Ranking minibinder variants against a Bacilli acid sugar phosphatase

A loop proline, ringed in the model by aromatic side chains from the binder, was the most distinctive residue of this site on an acid sugar phosphatase from Bacilli. Nothing was measured in a lab: the structures and the effect of every mutation were computed.

Target sequence: MSDEKQDYKGYLVDLDGTMYMGPDPIEEAGPFIDRLRQANLPFLFLSNNSTASPQDVADKLGKMGVQAQAEEVYTSSLATVDYLNSRPGDSVYIIGESGLLDAVEEAGYKWDEDQPDFVLVGLDRKVTYEKFNIATLAIQKGAEFICTNRDTNIPTDRGMSPSAGALAAFLERATGQEPKYIGKPEATIMDKGIERLGLAKEDVAMVGDNYDTDILAGINNGIDTILVFSGLTSPEELAEKDKQPTHTINSLDDWLTDV

Starting binder, 92 residues: EKLSHSEIRLIYQYAYQFFQYMDDNSDLSDPNVEAKVRKAAENVKQRAKALLGLSPNHKKADELFDGLVEEFLKYLRRKRKEFLAEEAKKGQ

Co-folded model of the target and the binder:
């Protein structure tokens, strides 16, 4: 057996299934983040939630026993802004809620309902036909079509309500054009997150519990991956996969044990 | 009928997302909150099965989801008991 590498200089850390399970805290999560801080290892919490601000996410983590600051939270809305900043253009039309709207406005983008450079789609629980109409026509006129995350559904008290991916599918059907997706499992959020850490890709590990959204995405983007079995992917499921994570651990307590 | 490992994982994922939603949005003062959660859980379960391409009568999926719902309801009862006790202190 070769020595297991644990000397990463920074971490990307998933939320659901890794830091908490729905409303349930994961007891090892807080101590794990404390060890990262004690070791002076930078990290970012990754979130596909385009409706929440980084502070909202940090507040939830705090309620779960995980000390977090807004600056440590990297949402699909922030990753979308970072992607836009890498592109020519300065105008947007947005289907989305305050997490996305506020991030884009703060970055200085102009609102344009006619010929924007970009059409951005996140979850918008009050979306209207007119919003879809404006976005559809803008995309047909050449706007770059971008969606914050692929998730098509979210559970609510009324069933499996549509999410950002379903809203984007409306526009995809109407325009015949596919969006660029930003959030997990896409490379963009990981690449932009690593840029925010100021580290080389080979010095960063992605910590997560979900094979498809955390591990496979990291493998496909050339990032070392740590699968924690305290979440949703079982050892039996993993045994069936062709591509394997760089590391597996039964619990977050098993990582950075020397701190 | 059996569930694949991926189907089991997705059922857990949908269930925990639903529990987070209900934890954030349920009215703990409502004496009918458990019945409302059970009704909502049935809607989510049936639509989750449809999204996974499972039969509407898939026994293993029902058994798994229903078991998770019962554990959440135990949590909700504890939370509601604490809420009502705290409200009694405030409602002098």
């Amino acid at each position: 057996m070769s020595d297991e590498k644990q000397d990463y200089k920074g971490y990307l850390v998933d939320l659901d299934g890794t830091m908490y399970m729905g409303p349930d805290p994961i007891e090892e999560a807080g101590p794990f983040i404390d060890r990262l801080r004690q070791a002076n290892l930078p990290f970012l919490f990754l979130s596909n939630n385009s409706t929440a601000s980084p502070q909202d996410v940090a507040d939830k983590l705090g309620k779960m026993g995980v000390q977090a600051q807004a600056e440590e939270v990297y949402t699909s809305s922030l990753a979308t802004v970072d992607y836009l900043n890498s592109r020519p253009g300065d105008s947007v039309y947005i289907i989305g809620e305050s997490g996305l709207l506020d991030a884009v406005e703060e970055a200085g983008y102009k609102w344009d309902e006619d010929q924007p450079d970009f059409v951005l789609v996140g979850l918008d629980r009050k979306v209207t036909y007119e919003k879809f109409n404006i976005a559809t026509l803008a995309i047909q006129k050449g706007a770059e079509f971008i969606c914050t995350n692929r998730d098509t559904n979210i559970p609510t008290d009324r069933g499996m309500s549509p999410s950002a991916g379903a809203l984007a599918a409306f526009l995809e059907r109407a325009t015949g054009q596919e969006p660029k997706y930003i959030g997990k499992p896409e490379a963009t959020i990981m690449d932009k997150g690593i840029e925010r850490l100021g580290l080389a890709k080979e010095d960063v590990a992605m910590v997560g519990d979900n094979y498809d959204t955390d591990i496979l995405a990291g493998i496909n983007n050339g990032i070392d991956t740590i699968l924690v079995f305290s979440g949703l992917t079982s050892p039996e499921e993993l045994a069936e996969k062709d591509k394997q994570p760089t590391h597996t651990i039964n619990s977050l307590d098993d990582w950075l044990t020397d701190v | 009928e059996k569930l694949s490992h991926s189907e089991i994982r997705l059922i857990y994922q949908y269930a925990y997302q639903f529990f987070q939603y209900m934890d954030d949005n349920s009215d703990l003062s409502d004496p009918n909150v458990e019945a409302k959660v059970r009704k909502a859980a049935e809607n989510v379960k049936q639509r989750a099965k449809a999204l996974l391409g499972l039969s509407p009568n898939h026994k293993k999926a029902d058994e798994l989801f229903d078991g998770l719902v019962e554990e959440f309801l135990k949590y909700l009862r504890r939370k509601r008991k604490e809420f009502l006790a705290e409200e009694a202190k405030k409602g002098q």

That proline, target Pro23, lay against binder helices 1 and 3. Helix 1 also ran past target Leu232 and a charged patch formed by Asp212, Glu237 and Lys241, while helices 1 and 2 covered the target's stretch from Asn153 to Met160. Each step was made on the current lead and compared with it.

Step 1. Y12K was predicted to bind much more tightly and became the current lead. Binder Tyr12 had rested on target Leu232, which the lysine hardly reached. Nearby, binder Ser6 gained hydrogen bonds to target Glu237 and Lys241, and binder His5 settled against target Glu240. Removing the bulky ring may have let helix 1 seat better.

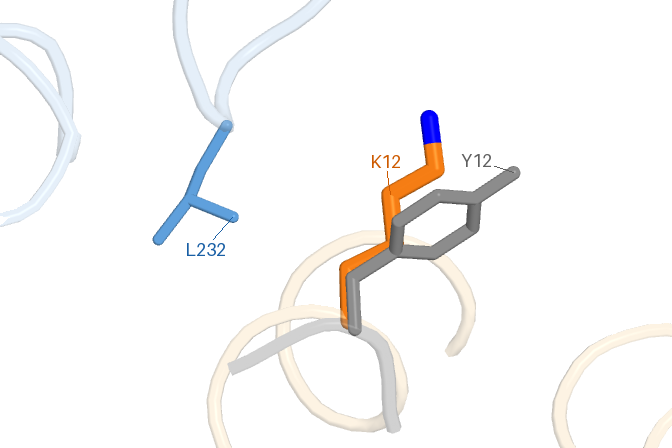
Y12K beside target Leu232, with the old side chain gray, the new one orange and the target blue. Dashes in these pictures mark polar contacts in a single prediction; the text goes by what most predictions agree on, which may be fewer bonds.

Step 2. With S6R/V44H, the modelled interaction got weaker, and both were dropped. Binder Arg6 lost the serine's hydrogen bonds and only grazed target Glu237. Binder His44 added contact with target Met160 and a hydrogen bond to the Thr156 backbone, but binder Phe18 left that threonine. Lost bonds or crowding by histidine could have been responsible.

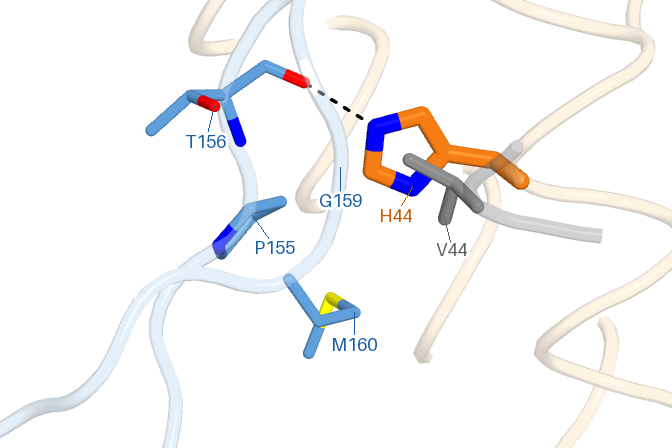
V44H with target Pro155, Thr156, Gly159 and Met160.

Step 3. S6E left predicted binding about the same and was not kept. The serine's hydrogen bonds gave way to a salt bridge with target Lys241, but the new carboxylate also lay near target Asp212 and Glu237. Attraction and repulsion plausibly cancelled.

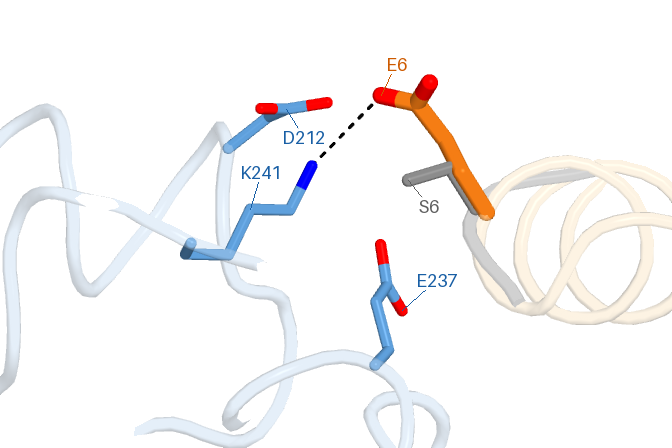
S6E with target Asp212, Glu237 and Lys241.

Step 4. D23K was strongly disfavored by the calculation, so the aspartate stayed. Binder Asp23 had lain against target Pro23, whereas the model could not place the lysine reliably. A positive charge may be unwelcome at this end of helix 1, but the contacts did not explain so large a loss.

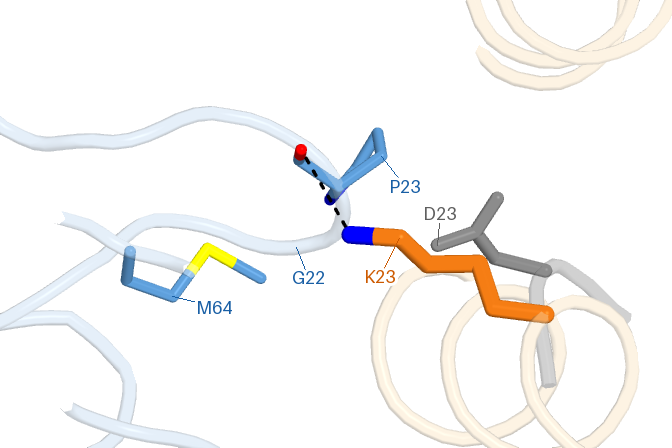
D23K with target Gly22, Pro23 and Met64.

Step 5. S6E/R47S made the modelled interaction stronger, and both entered the current lead. Binder Glu6 again paired with target Lys241. On helix 2, Arg47 had leaned on target Met160; the serine kept that contact, reached target Gly159 and hydrogen-bonded to the Met160 backbone. Binder Asn43 also engaged target Arg158 and the Asp157 backbone, though binder Phe18 lost target Thr156. Since S6E alone had been neutral, R47S probably supplied the gain, perhaps by letting helix 2 approach more closely.

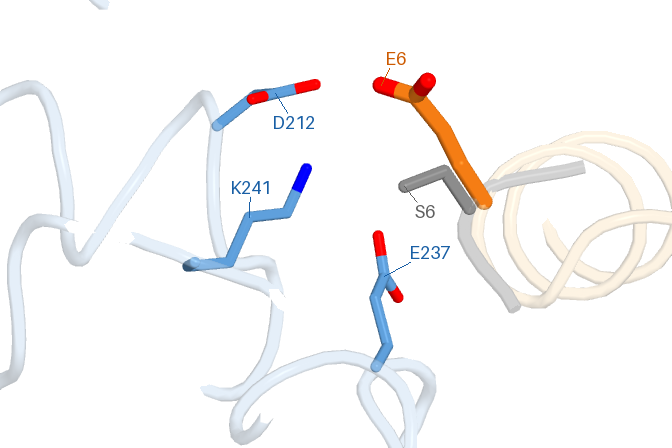
The S6E mutation of this pair, near target Asp212, Glu237 and Lys241.

Step 6. Q17M made no appreciable difference to the calculation and was set aside. On helix 1, glutamine and methionine both touched target Pro155. They are similar in length, and the contact apparently did not depend on the amide.

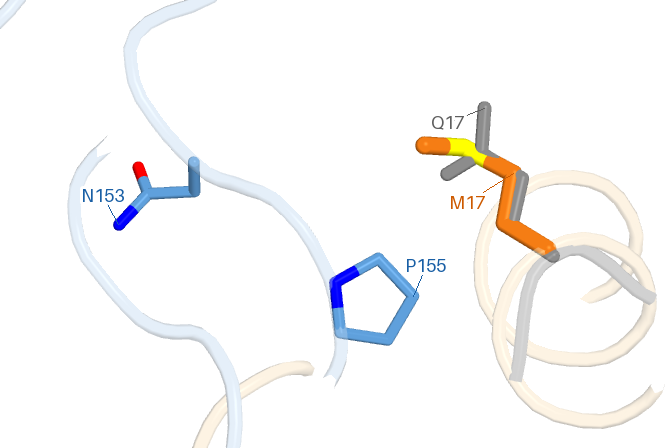
Q17M with target Asn153 and Pro155.

Step 7. The R9K/A40N variant was predicted to bind more weakly and was discarded. Binder Lys9 preserved the salt bridges to target Asp212 and Glu237 but lost arginine's hydrogen bond to target Asn210 and its contact with Thr233. Binder Asn40 touched target Asp157 as alanine had, while binder Met22 lost that contact. Arginine's broad guanidinium group may span this patch better than an amine, although neither mutation was tested alone.

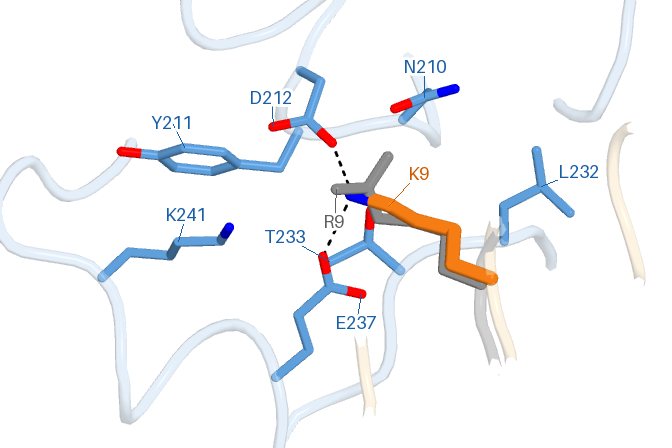
R9K among target residues including Asn210, Asp212, Thr233 and Glu237.

Step 8. After Q17R, the modelled interaction was essentially unchanged, and glutamine was retained. Arginine met target Pro155 just as glutamine and methionine had, and formed no salt bridge. A long side chain seemed sufficient here, whichever of these tips it carried.

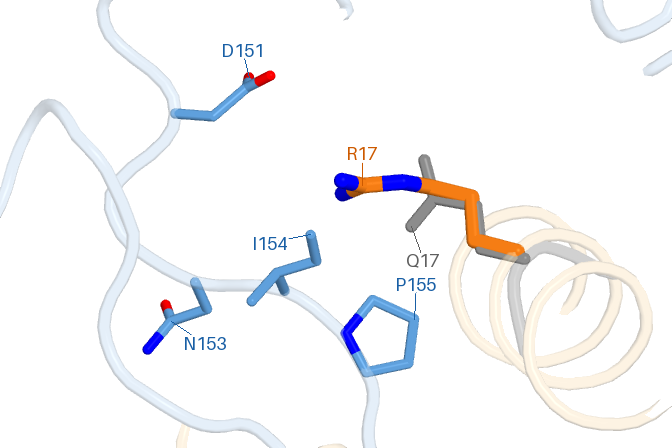
Q17R with target Asp151, Asn153, Ile154 and Pro155.

Step 9. A48L was favored by the calculation and joined the current lead. Binder Ala48, on helix 2, had scarcely reached target Met160, whereas leucine sat against it. Covering more of that hydrophobic side chain likely explained the gain, which came despite the loss of the salt bridge between binder Glu6 and target Lys241.

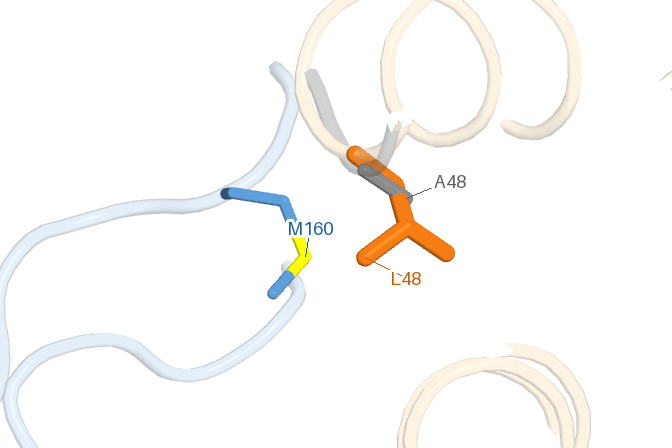
A48L beside target Met160.

Step 10. With Q13M, predicted binding held level, and the current lead stood. Methionine gave up the hydrogen bond from binder Gln13 to target Asn210 but stayed against target Leu232. Either that bond was worth little, or a more hydrophobic neighbor for the leucine made up for it.

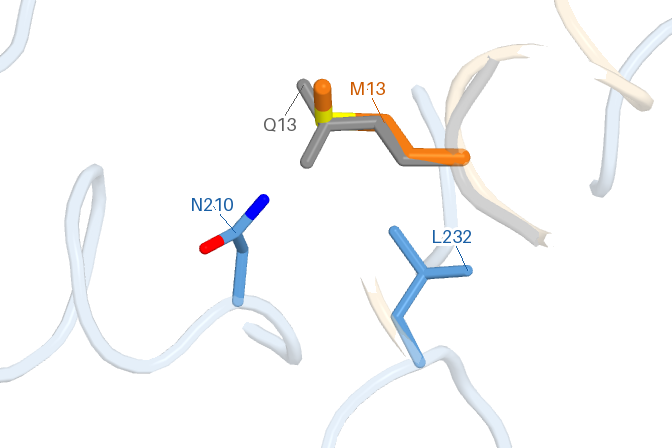
Q13M with target Asn210 and Leu232.

Step 11. V44T came out about even in the calculation and was not carried forward. Binder Val44 had nestled against target Pro155 and Gly159. Threonine instead hydrogen-bonded to the target's Thr156 backbone, while binder Tyr14 picked up Pro155. This looked like a fair trade of nonpolar contact for a polar bond at nearly constant size.

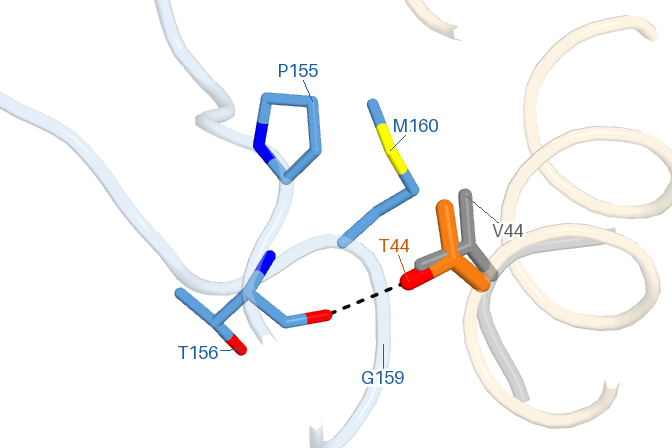
V44T with target Pro155, Thr156, Gly159 and Met160.

Step 12. H5N/E6R neither strengthened nor weakened the modelled interaction noticeably, so the pair was left out. Binder Asn5 reproduced histidine's contacts, including the hydrogen bond to target Glu240. Binder Arg6 turned a like-charge approach to target Asp212 into a salt bridge. That sounds useful, but surface salt bridges compete with water and may yield little.

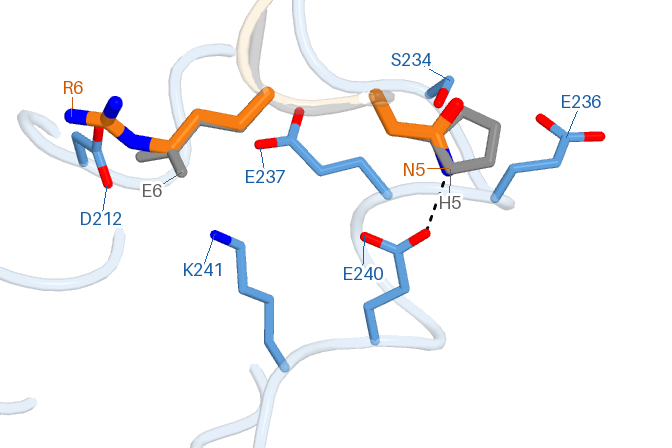
H5N/E6R among target residues including Asp212, Glu236, Glu237 and Glu240.

Step 13. The D23W variant was predicted to bind about as tightly as the current lead and did not replace it. Tryptophan stayed on target Pro23, binder Phe19 lost that proline, and binder Tyr75 gained target Asp24. The aspartate's charge was thus apparently dispensable, suggesting that the trouble in step 4 came from introducing lysine.

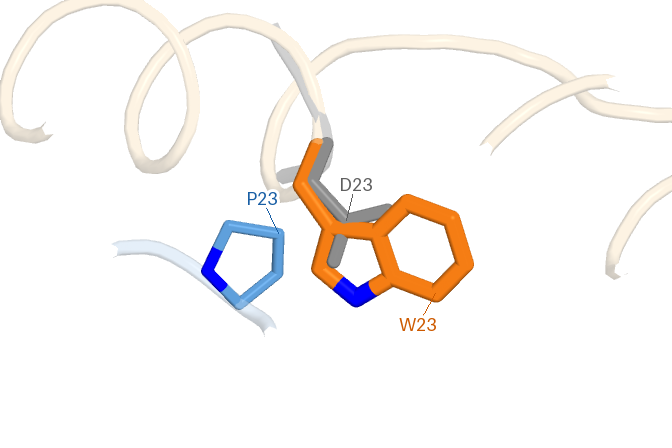
D23W beside target Pro23.

Step 14. R9L/Y16L weakened the modelled interaction and was rejected. Binder Leu9 touched only target Leu232, giving up the salt bridges to Asp212 and Glu237 and the hydrogen bond to Asn210. Binder Leu16 kept tyrosine's contact with target Met21 and added Leu232. As in step 7, losing arginine was the likelier cause, though the second mutation could have contributed.

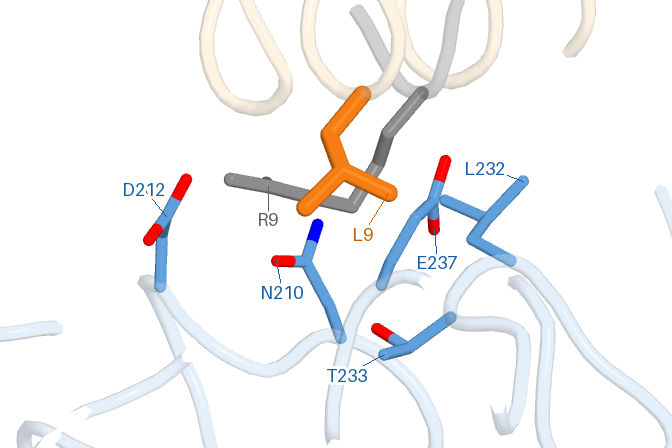
R9L with target Asn210, Asp212, Leu232, Thr233 and Glu237.

Step 15. F72Y had no clear effect on predicted binding, and phenylalanine remained. Either ring on helix 3 lay against target Pro23, which binder Gln20 now also touched. Aromatic faces suit proline rings, and the added hydroxyl found no hydrogen-bond partner on the target.

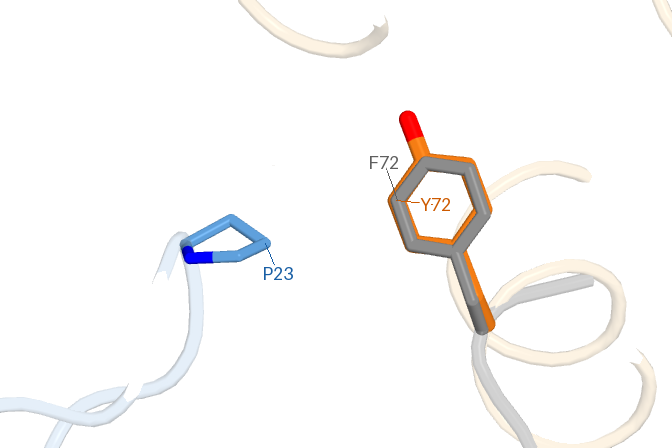
F72Y beside target Pro23.

Step 16. Y16F was neutral in the calculation and was not adopted. Binder Phe16 maintained the contact with target Met21 and added Gly22, suggesting that the tyrosine hydroxyl contributed little.

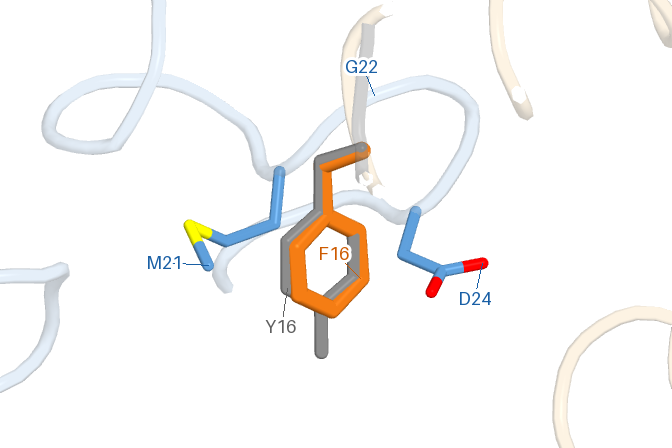
Y16F with target Met21, Gly22 and Asp24.

The best design overall was the one from step 9. It carried S6E/Y12K/R47S/A48L and was predicted to bind much more tightly than the start, with a confidently modelled interface.

Final binder: EKLSHEEIRLIKQYAYQFFQYMDDNSDLSDPNVEAKVRKAAENVKQSLKALLGLSPNHKKADELFDGLVEEFLKYLRRKRKEFLAEEAKKGQ

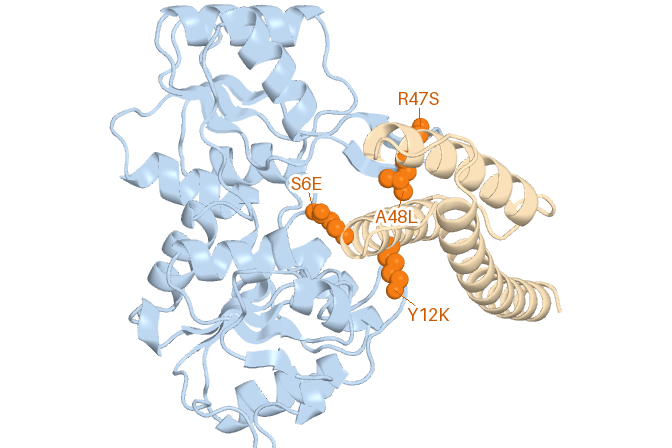
The whole final complex, with the target pale blue, the binder pale orange and the side chains that differ from the start as orange spheres.

On helix 1, the predictions favored arginine at position 9, where it linked target Asn210, Asp212 and Glu237 while lying across Leu232. Both variants that replaced it fared worse, though each carried another mutation. At position 12, flexible lysine was much preferred to tyrosine. Binder positions 5, 6, 13 and 17 accepted substitutions, and adding a salt bridge at position 6 brought no evident reward.

On helix 2, the predictions favored a close fit around target Gly159 and Met160: a small hydrogen-bonding residue at binder position 47, a larger hydrophobic one such as leucine at 48, and compact valine or threonine at 44. Histidine at 44 was disfavored when paired with arginine at 6.

Around target Met21 and Pro23, the best model kept aromatic rings at binder positions 16, 19, 72 and 75, with the hydroxyl optional at 16 and 72. Binder position 23 accepted aspartate or tryptophan, while lysine there was the clearest thing the predictions advised against.